# Fitting a nanobody to an anti-sigma factor antagonist

The target was an anti-sigma factor antagonist from an unclassified Streptomyces. Its binding site was a largely helical surface, with hydrophobic side chains bordered by loops and charged residues.

Target sequence: MPREPVSPAQQIHVYETAGRTVVQLHGEIDIAVVLRVTAEMDAAINRPNTDVVVDLGPVEFLDCSGLGLLCRARRRAEERGGRLTLVCPHPRIRRMLRIVELDRVFAVTSTVDEALGVRTPAS

Starting nanobody: EVQLVESGGGLVQPGGSLRLSCAASGFSLRSFNLIGWVRRAPGKGEELVARINTEFGFTSYADSVKGRFTISADISKNTAYLQMNSLRVEDTAVYYCARIGIGGDSGAEYFDYWGQGTLVTVSS

Folding the sequences together gives this model.
Amino acid sequence: MPREPVSPAQQIHVYETAGRTVVQLHGEIDIAVVLRVTAEMDAAINRPNTDVVVDLGPVEFLDCSGLGLLCRARRRAEERGGRLTLVCPHPRIRRMLRIVELDRVFAVTSTVDEALGVRTPAS
Amino acid sequence: EVQLVESGGGLVQPGGSLRLSCAASGFSLRSFNLIGWVRRAPGKGEELVARINTEFGFTSYADSVKGRFTISADISKNTAYLQMNSLRVEDTAVYYCARIGIGGDSGAEYFDYWGQGTLVTVSS
């Protein structure tokens, strides 16, 4: 099934693959977006697959409100015994995580495939 | 509306202790926030002396106060604290509680809210 472009109003897309729930965020993640998407993020974390991947690949901008959303998501996943892996290819966002020491908290990969382990190394 | 109200300043002798309080309103310390204490002494610029990530309890301190000052937060009272021990004359300053924002594009830290300040005087 071909992927459609994300419309300007769509900031969150949730799907399941490889036994994981993937939450893909898009665009500028500020307080207005956080207020709109928190319920859908919470619902995604409550799905039967307790391991969650949050994909920041299509994110253009992230501020402290966006960091708060990620922290909430991680806390809720861990309360269910799951894990949250963050996909973040952006050097500037990775630097932001380091500045506030959230790099001590999040498992971060550069691609969704790495987070899912789909490209299992040949033995 | 976001407000930060400091209290607990006063006059104290060298070697003494004070505890500053910062009552927050308009937002919750339960979620991710960076709260800091900034001081300004006469003729000097601003110095961020302590910072806390209220969700995870990560703290950092300026070298000038390490081992003497402790920042903390009481989530149930929505209040941050600065415990200042072994005070020195050079700690004399107006102390401000501030909420720290991070610029999304640059990662630069800035203060988006702070209070009126509370004066700490350390003198014999």

All structures and binding changes described here were computed, and none was confirmed by measurement. Residues are numbered sequentially along each chain, without an antibody numbering scheme.

In the starting model, the binder's first recognition loop, CDR1, set Phe32 against target Cys64, Leu67, Gly68, Cys71 and Leu102. CDR2 supplied Phe56, Phe58 and polar contacts from Arg51 and Glu55, while CDR3 reached the target through Ile102 and Asp105. Each step mutated the best design so far, called the parent.

## 1. Leu34→Val + Phe58→Leu + Gly107→Met

These mutations severely compromised predicted affinity. In the parent, binder Leu34 rested on target Val100, binder Phe58 lay against target Glu101, Arg104 and Val105, and binder Gly107 grazed target Ile99. The variant could not be placed reliably. Shrinking two packing side chains may have loosened the fit, but no single mutation could be blamed.

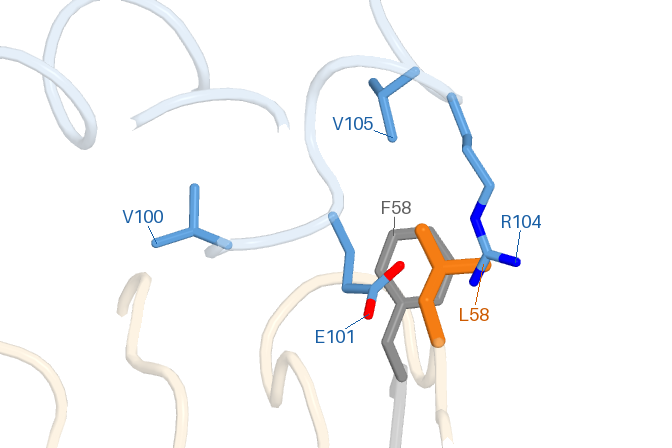
Phe58→Leu near target Val100, Glu101, Arg104 and Val105, with the old side chain gray, the new one orange and target residues blue. Dashes in these pictures mark polar contacts in a single prediction; only those that persist from model to model count as bonds in the text.

## 2. Gly101→Arg + Ile102→Leu + Gly103→Leu

The prediction for this CDR3 trio was an improvement. Binder Arg101 packed against target Cys64, which glycine had only brushed. Binder Leu102 kept isoleucine's contacts with target Cys64, Met96 and Val100, and position 103 still only skimmed Met96. Binder Asp105 lost its contact with target Phe61.

The added packing may have helped, as might replacing flexible glycines, though the mutations were not separated. This design became the parent.

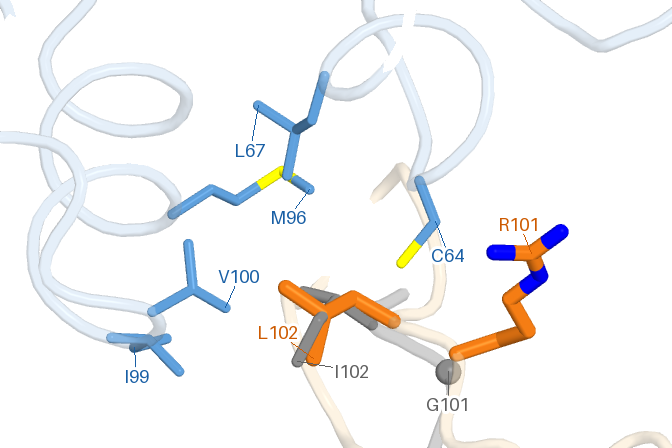
Ile102→Leu and Gly101→Arg beside target Cys64, Leu67, Met96, Ile99 and Val100.

## 3. Phe32→Gln + Leu102→Asn + Ser106→Trp

In the model, this combination appeared to impair binding greatly. Binder Phe32 and Leu102 had covered hydrophobic surface around target Cys64 and Val100, and binder Ser106 had made a backbone hydrogen bond to target Arg95. No dependable pose emerged afterward. Polar amides are costly to bury without hydrogen-bond partners, which could explain the loss, although the bulky tryptophan might also have interfered.

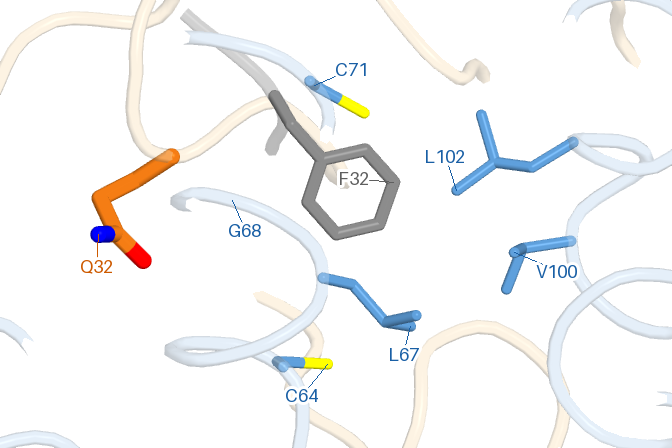
Phe32→Gln, laid onto the earlier design's pose, among target Cys64, Leu67, Gly68, Cys71, Val100 and Leu102.

## 4. Gly104→Asp

Following this mutation, the binder was predicted to bind far more tightly. Binder Gly104 had lightly touched target Phe61, Leu62, Asp63, Arg92 and Met96, yet aspartate made no steady contact at all.

The gains lay nearby. Binder Arg101 traded packing on target Cys64 for a hydrogen bond between their backbones, and binder Leu102 left Cys64 and packed against target Phe61 and Asp63. Binder Phe32, meanwhile, lost target Val100. Aspartate allows fewer backbone shapes than glycine, so it may have acted indirectly by settling CDR3 into a better arrangement. This design became the parent.

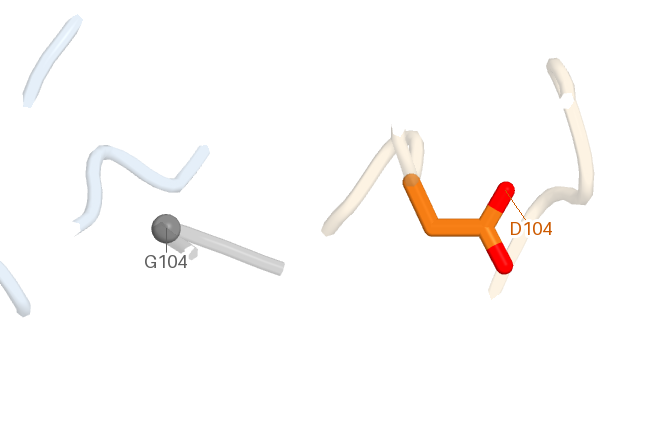
Gly104→Asp, with the old binder laid onto the new pose and no target residue close enough to draw.

## 5. Phe58→Lys + Arg101→Phe + Leu102→Lys

The computed outcome was a large loss of binding. Binder Lys58 kept target Glu101 but lost Arg104 and Val105. Binder Phe101 retained the backbone bond to target Cys64, but gave up arginine's salt bridge with target Asp63. Binder Lys102 packed where leucine had.

A new hydrogen bond from binder Asn53 to the backbone of target Val100 evidently did not compensate. Both the missing ring at 58 and the broken charge pair were plausible causes.

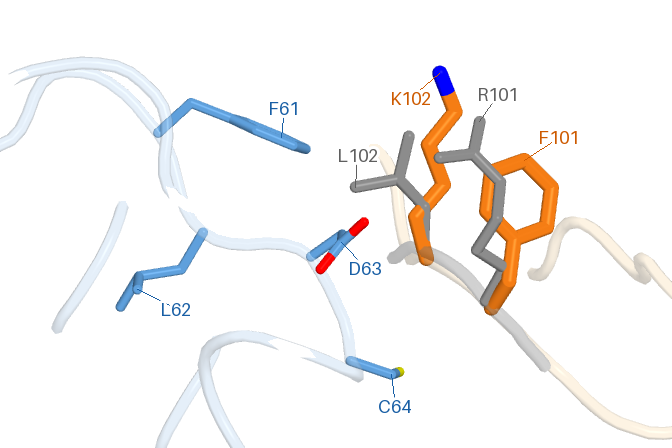
Leu102→Lys and Arg101→Phe alongside target Phe61, Leu62, Asp63 and Cys64.

## 6. Phe32→Tyr + Phe58→Trp + Asp105→Glu

With these mutations applied, expected binding was sharply reduced. All three positions kept their partners, including the salt bridge from binder position 105 to target Arg92. Elsewhere, however, binder Leu34 lost target Val100, and binder Arg51 lost its hydrogen bond to the backbone of target Ile99. The larger side chains may have nudged the surfaces apart despite their similar chemistry.

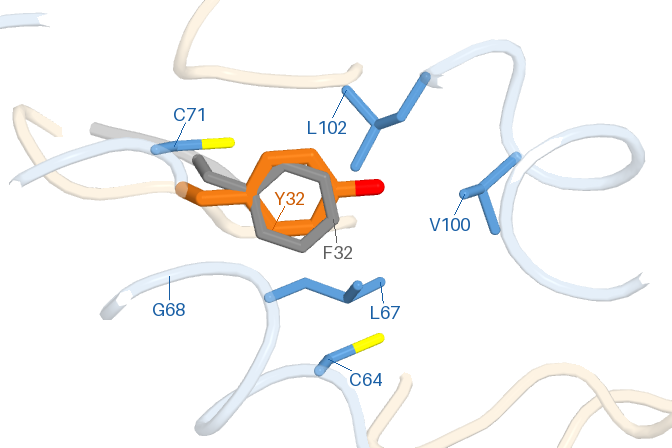
Phe32→Tyr among target Cys64, Leu67, Gly68, Cys71, Val100 and Leu102.

## 7. Phe32→Ile + Leu102→Ile + Leu103→Asp

These mutations badly compromised modelled affinity, and the variant had no trustworthy pose. In the parent, binder Phe32 sat on the helix around target Gly68, binder Leu102 met target Phe61 and Asp63, and binder Leu103 covered target Val100. Removing the flat ring or putting a charge beside that valine could each have been costly.

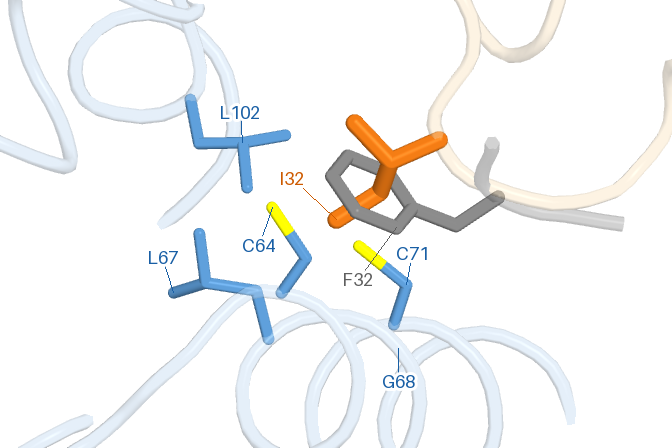
Phe32→Ile with target Cys64, Leu67, Gly68, Cys71 and Leu102.

## 8. Glu55→Phe + Leu102→Gly + Ala108→Val

The prediction here was a neutral change. Binder position 55 exchanged its salt bridge with target Arg75 for packing against Cys71 and Arg75. Binder Gly102 only grazed target Asp63 and Cys64, binder Leu103 picked up target Ile99, and position 108 still had no steady partner. Gains and losses may have cancelled, and the parent stayed.

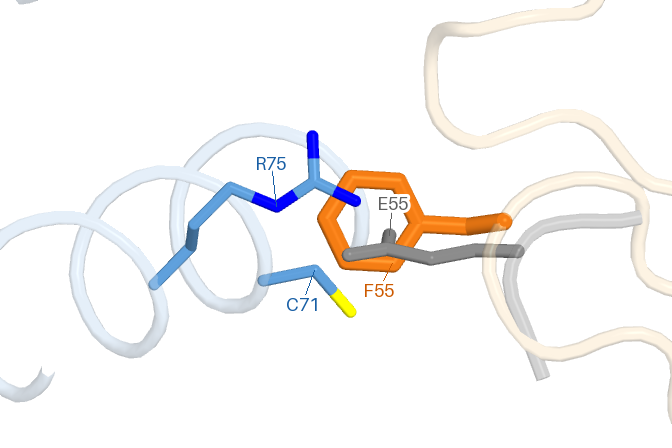
Glu55→Phe next to target Cys71 and Arg75.

## 9. Leu102→Thr

This mutation appeared to have no real effect on predicted binding. Binder Thr102 kept target Asp63 but lost Phe61, while binder Leu103 shifted from target Val100 to Ile99. A large hydrophobic side chain at binder position 102 therefore seemed dispensable in this parent. The mutation was not carried forward.

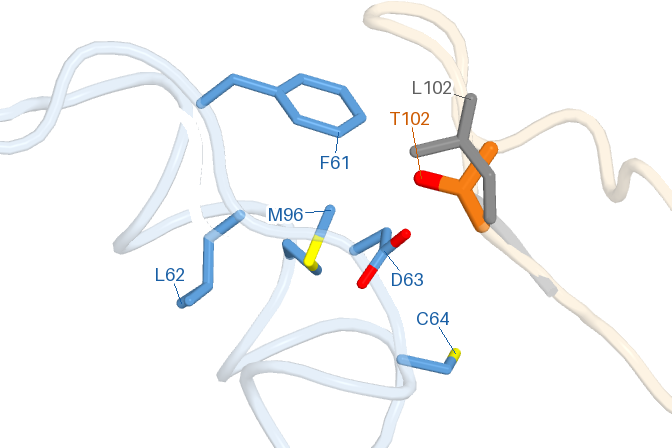
Leu102→Thr near target Phe61, Leu62, Asp63, Cys64 and Met96.

## 10. Phe32→His + Glu55→Phe + Leu102→Asn

The outcome was a steep loss of predicted binding, with no reliable pose to inspect. The mutations replaced the binder's ring against the target helix, its salt-bridge partner for target Arg75 and its leucine on target Phe61. Since binder positions 55 and 102 had tolerated changes before, suspicion fell mainly on His32.

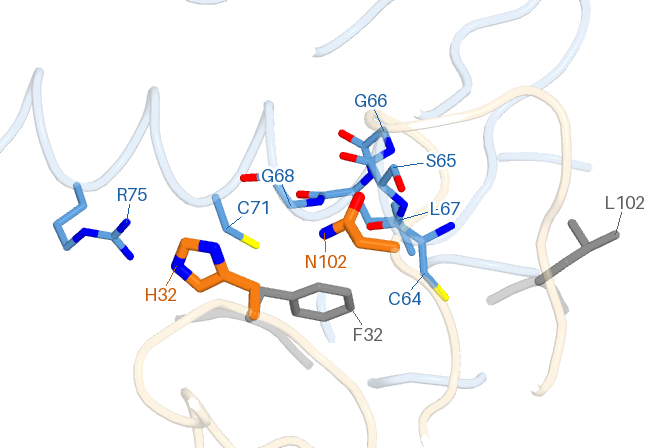
Phe32→His and Leu102→Asn, laid onto the earlier design's pose, near target Cys64 through Gly68, Cys71 and Arg75.

## 11. Phe32→Ile

With this mutation alone, computed binding was greatly reduced. Binder Ile32 still touched target Leu67, Gly68 and Cys71, but no longer reached target Cys64 or Leu102. A glycine leaves a shallow hollow on a helix, and a flat ring probably spanned this one better than a branched side chain. Being hydrophobic was apparently not enough.

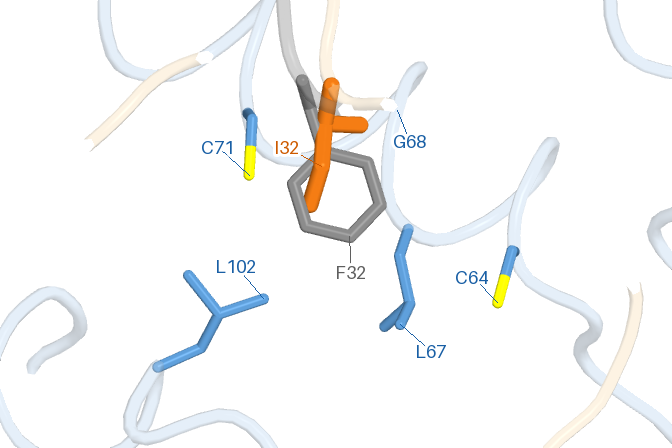
Phe32→Ile amid target Cys64, Leu67, Gly68, Cys71 and Leu102.

## 12. Ile100→Val + Leu102→Thr + Leu103→Phe

These mutations left predicted affinity about the same. Binder Phe103 spread across target Met96, Ile99 and Val100, where leucine had packed only on the valine. Binder Thr102 lost target Phe61, binder Asp105 stopped packing against target Arg92, and binder position 100 still just brushed target Cys64. The broader coverage at 103 came with no net gain, so the parent was kept.

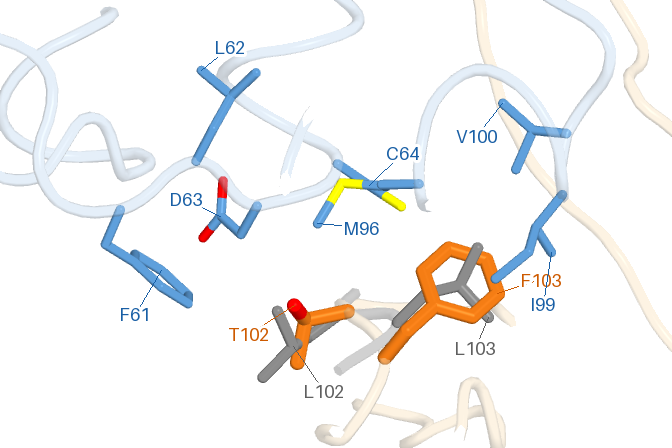
Leu102→Thr and Leu103→Phe beside target Phe61 through Cys64, Met96, Ile99 and Val100.

## 13. Phe32→His

The prediction for histidine alone was a major setback. Binder His32 retained target Leu67, Gly68, Cys71 and Leu102 but lost Cys64. Its smaller, more polar ring probably suited this nonpolar patch poorly, which supported the suspicion from step 10.

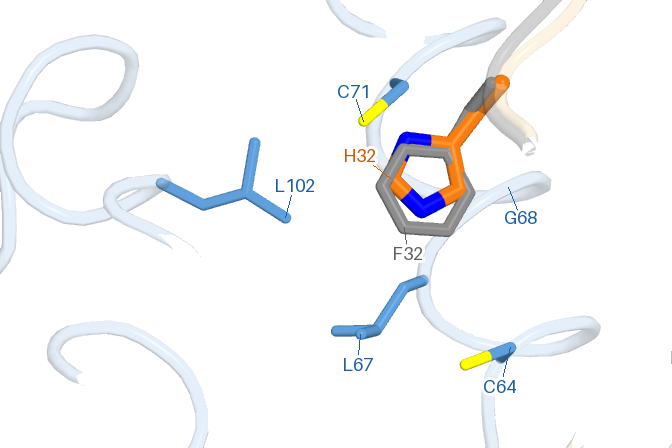
Phe32→His among target Cys64, Leu67, Gly68, Cys71 and Leu102.

## 14. Phe58→Ile

This mutation appeared to impair modelled binding severely. Binder Ile58 held on to target Glu101 but lost Arg104 and Val105, just as lysine had. Phenylalanine probably had the reach and flat face to lie along the carbon portions of the charged side chains while also meeting the valine.

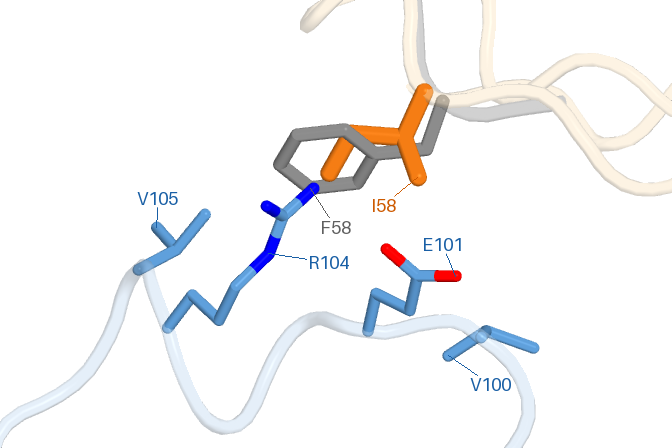
Phe58→Ile near target Val100, Glu101, Arg104 and Val105.

## 15. Arg51→Gln + Phe58→Tyr + Thr59→Asn

Following these CDR2 mutations, the binder was expected to bind much less tightly. Binder Gln51 lost arginine's hydrogen bond to the backbone of target Ile99. Binder Tyr58 kept target Glu101 and Arg104 but lost Val105, and position 59 remained at the fringe of Glu101. Glutamine's shorter reach and tyrosine's added hydroxyl could both have contributed.

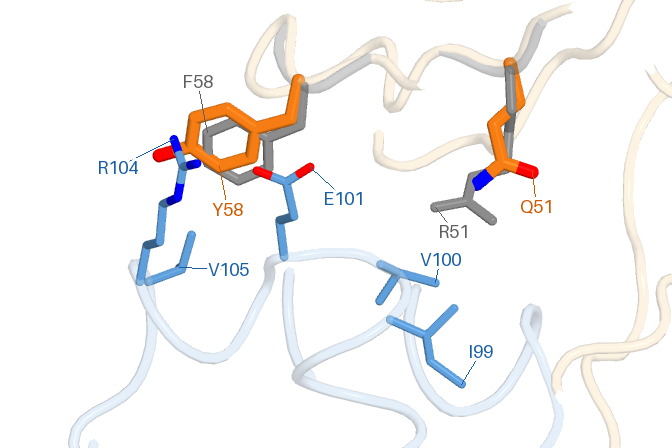
Phe58→Tyr and Arg51→Gln with target Ile99, Val100, Glu101, Arg104 and Val105.

## What this target wants from a binder

The best design came from step 4 and was predicted to bind far better than the start. It carried Gly101→Arg + Ile102→Leu + Gly103→Leu + Gly104→Asp, and its interface was modelled with confidence.

Final nanobody: EVQLVESGGGLVQPGGSLRLSCAASGFSLRSFNLIGWVRRAPGKGEELVARINTEFGFTSYADSVKGRFTISADISKNTAYLQMNSLRVEDTAVYYCARIRLLDDSGAEYFDYWGQGTLVTVSS

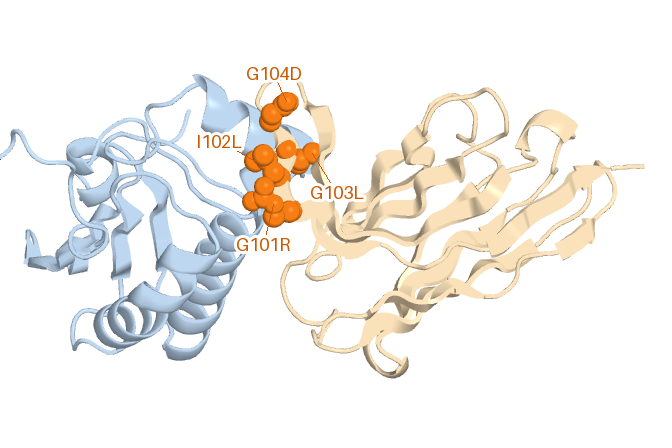
The final complex, with the target pale blue, the binder pale orange and side chains that differ from the start as orange spheres.

The predictions favored two phenylalanine anchors on the binder: Phe32 over the helix around target Gly68, and Phe58 against target Glu101, Arg104 and Val105. Every variant that replaced either fared far worse, although only isoleucine and histidine at 32 and isoleucine at 58 were tested alone.

Around these anchors, the favored design kept binder Leu34 on target Val100, binder Phe56 on target Cys71, Leu102 and Val105, and binder Arg51 bonded to the backbone of target Ile99. Their separate contributions were not isolated.

In CDR3, the predictions favored fewer glycines at 101, 103 and 104, most clearly through Asp104, which seemed to work by shaping the loop. That loop offered complementary charges, pairing binder Arg101 with target Asp63 and binder Asp105 with target Arg92. Binder position 102 accepted threonine, and 55 and 103 accepted phenylalanine in combinations, without a predicted gain. The main thing to avoid was changing the size, shape or polarity of either anchor, even when the replacement looked conservative.